Biochemist: The target is the H/ACA RNA-protein complex protein Gar1, from a Candidatus Helarchaeota archaeon: MRRINKVLHVSNQKHLIVRVAPNQINVLKIGQTVVTENLTKLGRIFDIFGPVNHPFVSIKLNPDIMGAENLVGEMIYSFEEKKSKKRKRNS

The starting design is a 91-residue minibinder: MKKRYELLFVGVTETVRGRELYLLIFRLNDGRYAVIFKSASSDKNELFAILPEDEEEVEDFIKTVKSEVSYEDVDISDEEIEELLEKLLNQ

Folding the sequences together gives this model.
Amino acid sequence: MRRINKVLHVSNQKHLIVRVAPNQINVLKIGQTVVTENLTKLGRIFDIFGPVNHPFVSIKLNPDIMGAENLVGEMIYSFEEKKSKKRKRNS
Amino acid sequence: MKKRYELLFVGVTETVRGRELYLLIFRLNDGRYAVIFKSASSDKNELFAILPEDEEEVEDFIKTVKSEVSYEDVDISDEEIEELLEKLLNQ
């Protein structure tokens, strides 16, 4: 689980908007699951935008999330899933 | 005071997902700065952010935007801008 930042804003499309540090961009990926500190699933990273020194990330919320405006100021986290390896050296 | 904002920058930027967004930077009558990222192709993809109140950070943000994003005369009316600002300020 990687710490992202506090939610800055909620868009009309029910995306959470957060500012991130430029060095976080390489580890945050579109499609990663986003959770609260309590591991409640909020949605997935949808897009990355803004000037290179001041990047923003949008998170598309799951349709069952209510009261998204209450998330402003709350810390959110990405959940990075490791892909399983298919190759084995032995049979 | 007729307008509640001064438009400081207008341009077009592209997200990591390849979407074109209008980027608008405003100074509000109360001295705050706002940035709006709005889809160039759809009203449904409005993304909003308020810049922090730290003047040095705001100046760096604007400087970086001006160096990375070409100014473009975008097709957006004063009425559309007022609508976006109303949504932003009523959160």

Where does it sit?

Structural biologist: It covers a nonpolar patch formed by Gar1 Phe49, Gly50, Pro51 and Phe56. On one side, binder residues 15 to 19 meet the target strand carrying Phe46, Asp47 and Ile48. Elsewhere, the binder makes polar contacts with Gar1 Asn12, Gln13 and Arg19. All structures and outcomes here are computed predictions, untested by experiment.

Biochemist: With that as the baseline, the first trial is Arg17Phe+Ala49Arg. What do these binder residues touch?

Structural biologist: Loop residue Arg17 lies against Gar1 Ile30, Phe46 and Asp47 and hydrogen bonds to the Phe46 backbone. Ala49, in strand 4, touches Gar1 Phe56. The variant is predicted to bind far worse, with no reliable placement. Phenylalanine cannot donate that side-chain bond, and arginine may crowd the nonpolar patch.

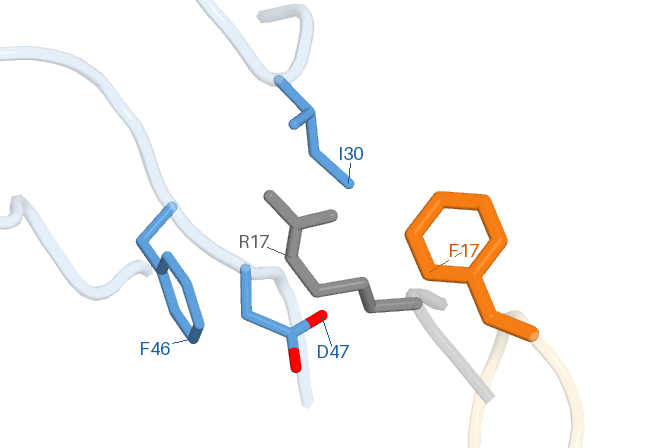
Arg17Phe is overlaid on the earlier pose, with the old side chain gray, the new one orange, and target Ile30, Phe46 and Asp47 blue. Each close-up shows one of several predicted models, with close polar atoms joined by dashes; only those that persist from model to model count as bonds in the text.

Biochemist: What about Glu57Leu+Phe61Tyr, in helix 1?

Structural biologist: Glu57 forms a salt bridge with Gar1 Arg19, while Phe61 touches Gar1 Pro51, His54 and Phe56. The pair is predicted to be neutral, so the baseline stays. In a shifted pose, Leu57 meets target His54 and Tyr61 keeps Pro51 and Phe56. New packing by binder Phe48 and Ile50 may offset the lost bridge.

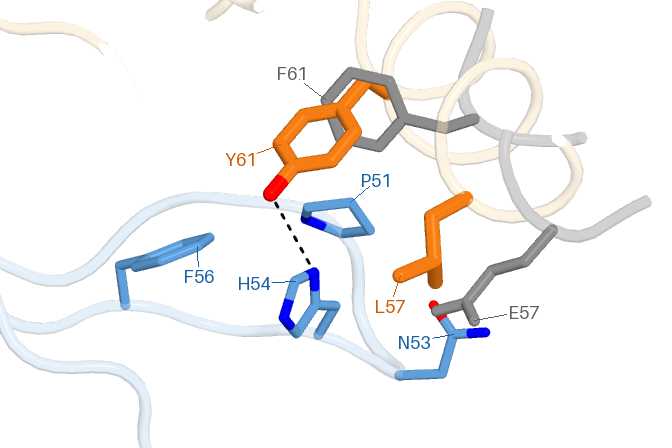
Glu57Leu+Phe61Tyr is shown beside target Pro51, His54 and Phe56.

Biochemist: And Leu47Ile+Phe48Leu+Ala49Val, along strand 4?

Structural biologist: The originals touch Gar1 Phe49, His9 and Phe56, respectively. The set is predicted to be harmless but is not kept. Ile47 adds target Ile17 and Val49 adds target Leu8, while Leu48 only grazes His9. These small nonpolar gains and losses probably cancel.

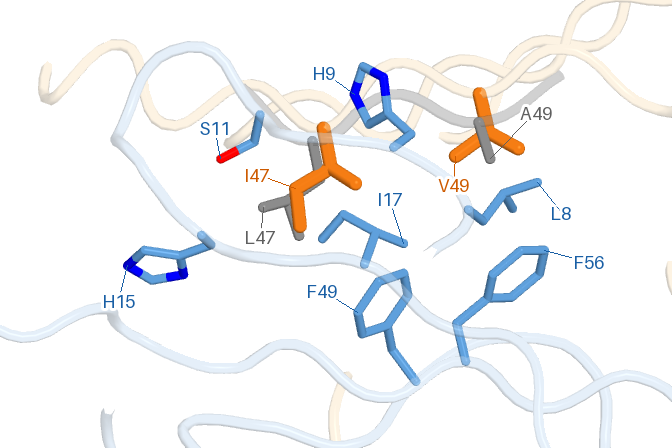
Leu47Ile+Ala49Val is shown with target Leu8, Ile17, Phe49 and Phe56.

Biochemist: How does Arg17Glu+Asp60Asn fare?

Structural biologist: Arg17 holds Gar1 Phe46 and Asp47, and Asp60, in helix 1, hydrogen bonds to Gar1 His54. The change is expected to reduce affinity. The binder shifts, leaving Glu17 with only target Ile30 and Asn60 hardly reaching His54. A carboxylate plausibly suits the surroundings of Asp47 poorly.

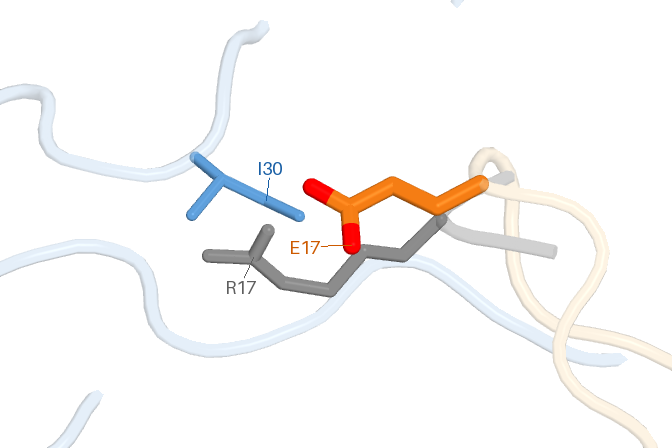
Arg17Glu is shown beside target Ile30.

Biochemist: What happens with Phe61Trp+Thr64Met+Leu88Val?

Structural biologist: Phe61 and Thr64 share Gar1 Pro51, and Leu88, in helix 2, brushes Gar1 His9. This variant is predicted to bind better and becomes the baseline. Trp61 spans target Phe49, Gly50, Pro51 and Phe56, Met64 covers Gly50 and Pro51, and Val88 remains marginal. Binder Leu47 also gains backbone hydrogen bonding with Gar1 Asn12. Larger nonpolar side chains probably fill the space over the glycine better, though no mutation is tested alone.

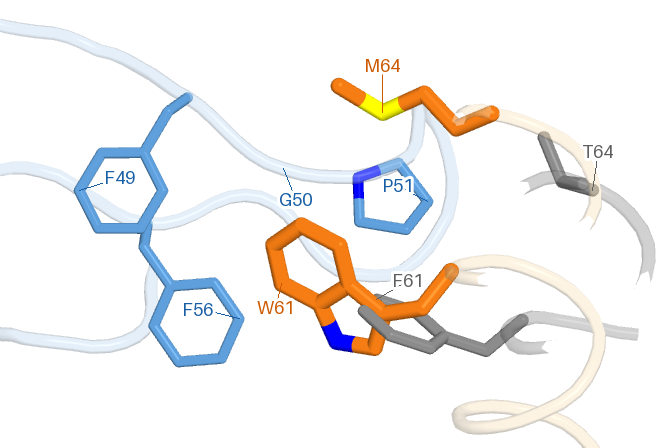
Phe61Trp+Thr64Met is shown with target Phe49, Gly50, Pro51 and Phe56.

Biochemist: What does Arg17Tyr+Leu51Lys do from there?

Structural biologist: Arg17 has its original partners, and the backbone of loop residue Leu51 hydrogen bonds to Gar1 Arg19. The pair is predicted to be strongly deleterious. The pose moves, Tyr17 touches only target Ile48, and Lys51 has no lasting contact. A ring may be a poor substitute for arginine, and lysine could repel the target's Arg19.

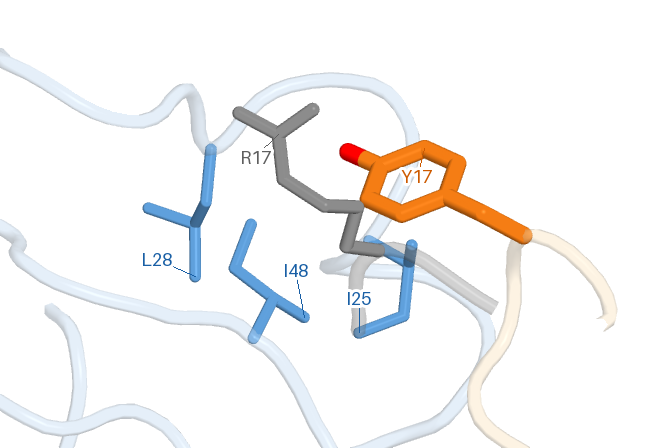
Arg17Tyr is shown with target Ile25, Leu28 and Ile48.

Biochemist: And Ile50Leu+Glu57Gln?

Structural biologist: Ile50, in strand 4, rests on Gar1 Leu8 and Phe56, while Glu57 pairs with Gar1 Arg19 and touches His54. The variant greatly underperforms in silico. Leu50 keeps only target Leu8, and Gln57 disengages. Losing the salt bridge is tolerated in the Glu57Leu trial, so the difference may be that packing is lost here too.

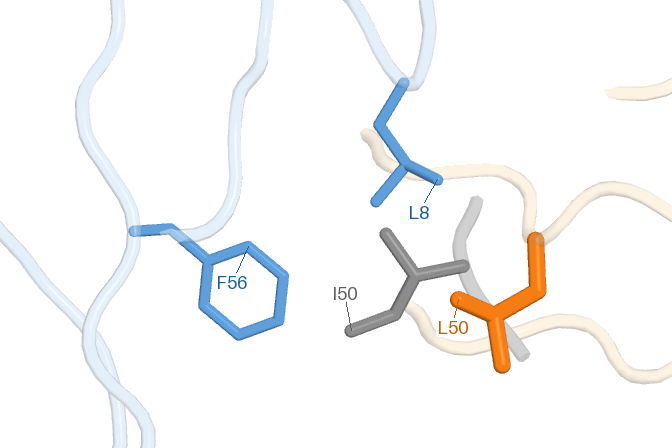
Ile50Leu is shown beside target Leu8 and Phe56.

Biochemist: How about Val16Lys+Ser67Lys?

Structural biologist: Loop residue Val16 touches Gar1 Ile48 and pairs with its backbone, while Ser67, in strand 5, has no stable partner. The change is predicted to be beneficial and joins the baseline. Lys16 keeps the same contacts, Lys67 stays free, and binder Glu46 gains a hydrogen bond to Gar1 Ser11 as some packing elsewhere disappears. The contacts do not clearly explain the gain.

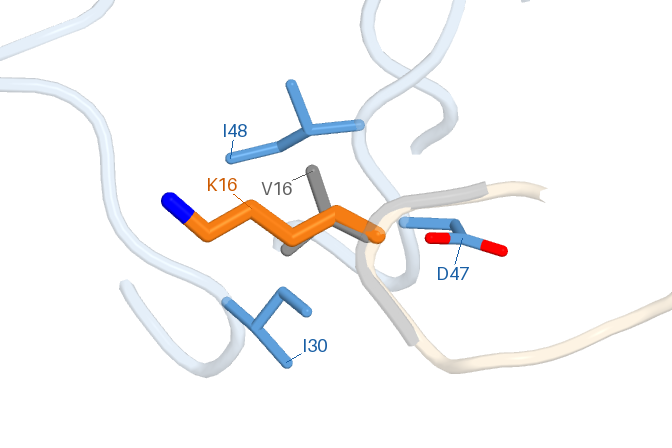
Val16Lys is shown with target Ile30, Asp47 and Ile48.

Biochemist: What comes of Lys3Ile+Arg4Glu+Tyr71Gln?

Structural biologist: None of these loop residues consistently touches Gar1. The variant is predicted to bind far worse. The replacements make no lasting contact either, but the pose shifts and binder Glu46 loses target Ser11. An indirect effect on the binder's fold is possible.

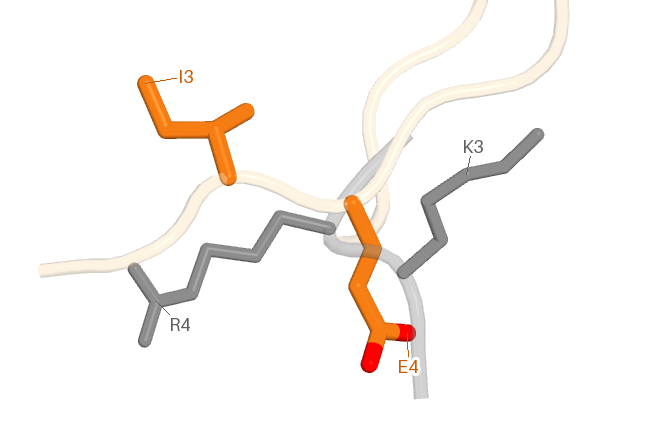
Lys3Ile+Arg4Glu is shown with no target residue close enough to draw.

Biochemist: And Asp73Glu+Glu80Gln?

Structural biologist: Asp73 is in a loop and Glu80 in helix 2, both without regular target contacts. The pair is predicted to be very harmful, and no dependable pose emerges. The interface offers no explanation.

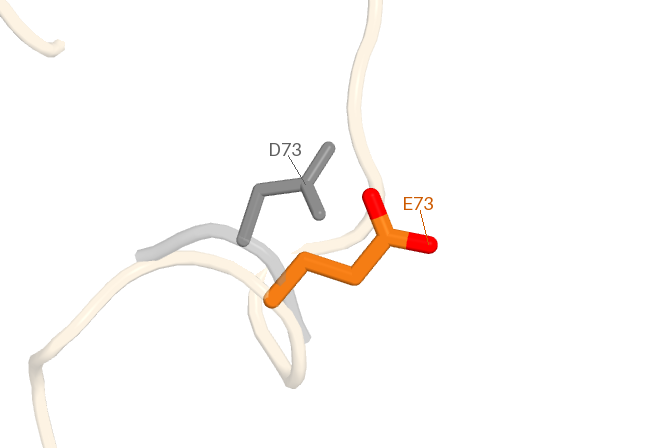
Asp73Glu is overlaid on the earlier pose, with no target residue near enough to draw.

Biochemist: What about Glu46Ser+Ile50Leu?

Structural biologist: Loop residue Glu46 hydrogen bonds to Gar1 Ser11 and His15 and touches Gln13, while Ile50 rests on Gar1 Phe56. This is expected to reduce affinity sharply, and the binder cannot be placed with confidence. Serine is probably too short for those bonds, but Ile50Leu also appears in another poor variant and may share the blame.

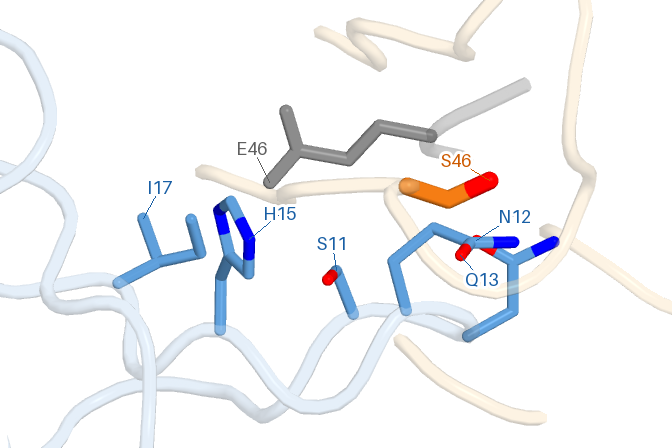
Glu46Ser is overlaid on the earlier pose near target Ser11, Gln13 and His15.

Biochemist: How does Arg17Glu+Glu57Asp+Gln91Phe compare?

Structural biologist: Arg17 lies by Gar1 Asp47, Glu57 pairs with Gar1 Arg19, and terminal Gln91 skims Gar1 Leu8, His9 and Val72. The variant underperforms badly in silico, leaving no trustworthy contacts to inspect. Glu17 may repel the target's aspartate, and the shorter Asp57 may struggle to reach its partner.

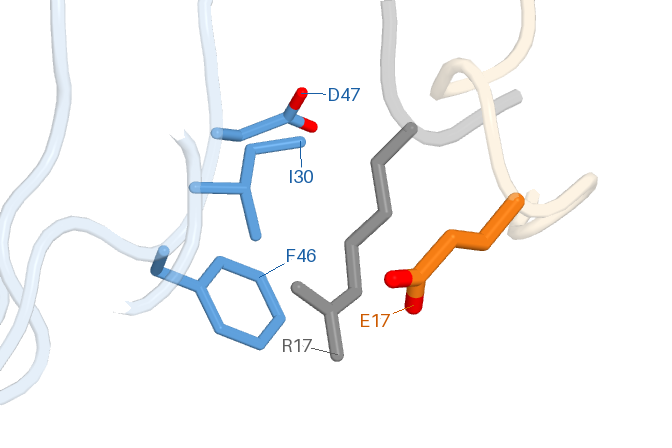
Arg17Glu is overlaid on the earlier pose beside target Ile30, Phe46 and Asp47.

Biochemist: And Arg19Lys+Lys44Gln?

Structural biologist: The binder's own Arg19, in strand 2, leans on Gar1 Phe46 and forms a salt bridge with Asp47. Loop residue Lys44 only grazes Gar1 Gln13. The pair is predicted to be strongly deleterious, with no convincing pose. Lysine preserves the charge at 19, so arginine's reach and flat guanidinium group may matter, although Lys44Gln could contribute.

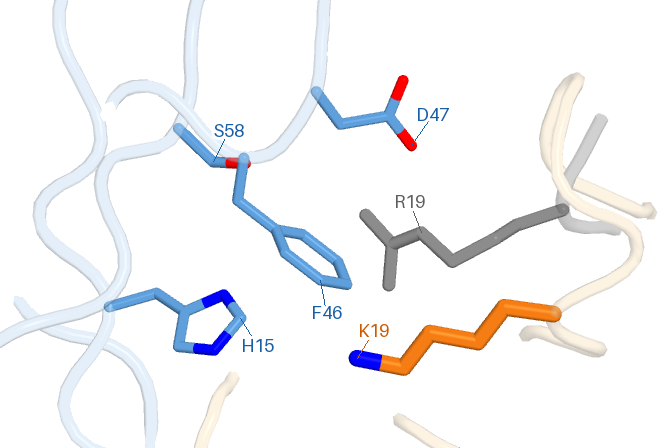
Arg19Lys is overlaid on the earlier pose near target His15, Phe46, Asp47 and Ser58.

Biochemist: What does Arg17Gln+Glu46Gln do?

Structural biologist: Arg17 bonds to Gar1 Phe46 and Asp47, and Glu46 to Gar1 Ser11 and His15. The variant is predicted to bind much worse. In a shifted pose, Gln17 keeps the bond to the Phe46 backbone but loses that to Asp47, while Gln46 merely brushes target Ser11 and Gln13. Neutral amides seem unable to replace one or both charged groups.

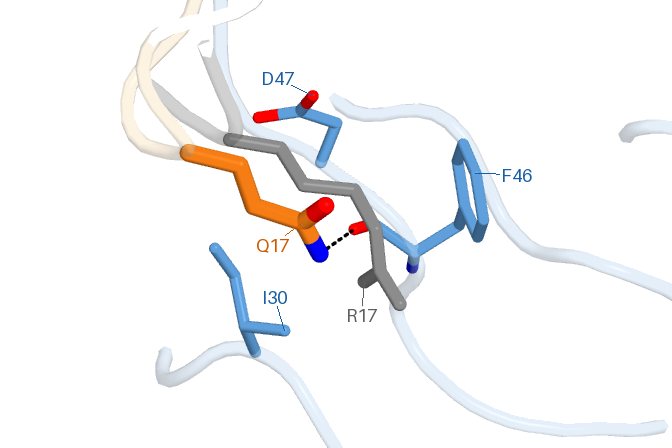
Arg17Gln is shown with target Ile30, Phe46 and Asp47.

Biochemist: What about Phe48Leu+Lys87Ala+Gln91Met?

Structural biologist: Phe48 now contacts Gar1 Ser11, Ile17 and Phe49. Lys87, in helix 2, touches Gar1 His9, bonds to the Val10 backbone and pairs with Glu69, while Gln91 is peripheral. The set is predicted to be harmful. Leu48 retains only target Ile17, Ala87 loses contact, and Met91 meets target His9. Since Phe48Leu is tolerated in an earlier combination, losing the lysine is a plausible cause, though the baseline differs.

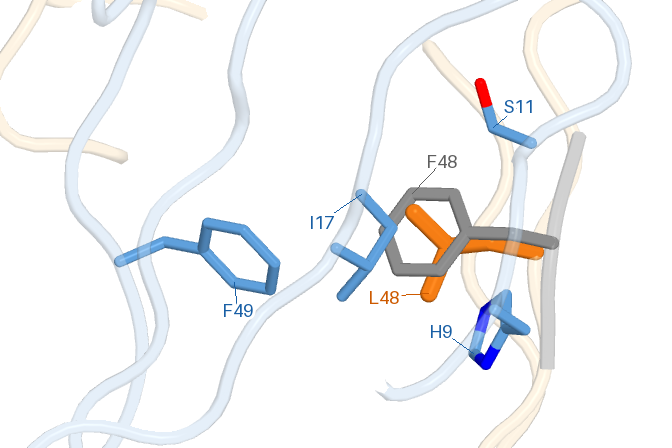
Phe48Leu is shown with target His9, Ser11, Ile17 and Phe49.

Biochemist: And Lys3Ile+Val69Lys?

Structural biologist: Neither loop residue steadily engages Gar1. The pair is predicted to be neutral and is not carried forward. Both replacements stay disengaged. This suggests that Arg4Glu or Tyr71Gln matters more than Lys3Ile in their shared trial.

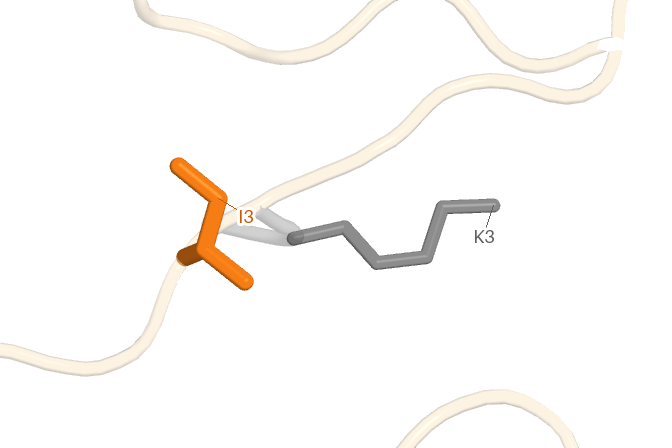
Lys3Ile is shown with no target residue close enough to draw.

Biochemist: Which design is best overall?

Structural biologist: The one carrying Val16Lys+Phe61Trp+Thr64Met+Ser67Lys+Leu88Val. It is predicted to bind far better than the start, with a confidently modelled interface: MKKRYELLFVGVTETKRGRELYLLIFRLNDGRYAVIFKSASSDKNELFAILPEDEEEVEDWIKMVKKEVSYEDVDISDEEIEELLEKVLNQ

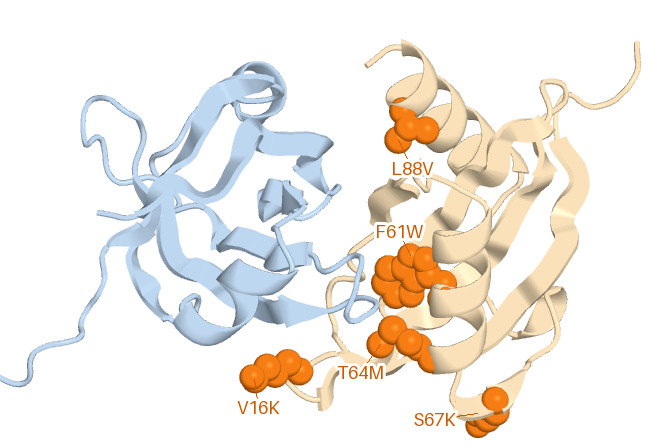
The final complex shows the target in pale blue, the binder in pale orange and the side chains that differ from the start as orange spheres.

Biochemist: So what does Gar1 want from a binder?

Structural biologist: The predictions favor large nonpolar side chains at binder positions 61 and 64, here tryptophan and methionine, over the target patch of Phe49, Gly50, Pro51 and Phe56. Binder Phe48 and Ile50 extend that packing, and position 16 accepts lysine while its backbone pairs with Gar1 Ile48.

Around this core, they favor binder arginines at 17 and 19 against target Phe46 and Asp47, glutamate at 46 for target Ser11 and His15, and lysine at 87 for target Glu69. Binder Glu53 and Glu57 supply acidic partners for the target's Arg19.

They argue against aromatic, acidic or amide replacements at binder position 17, lysine at 19, removing the carboxylate at 46, and leucine at 50. These mutations all come in groups, so each preference is an inference, and even positions without target contacts cannot be assumed free to change.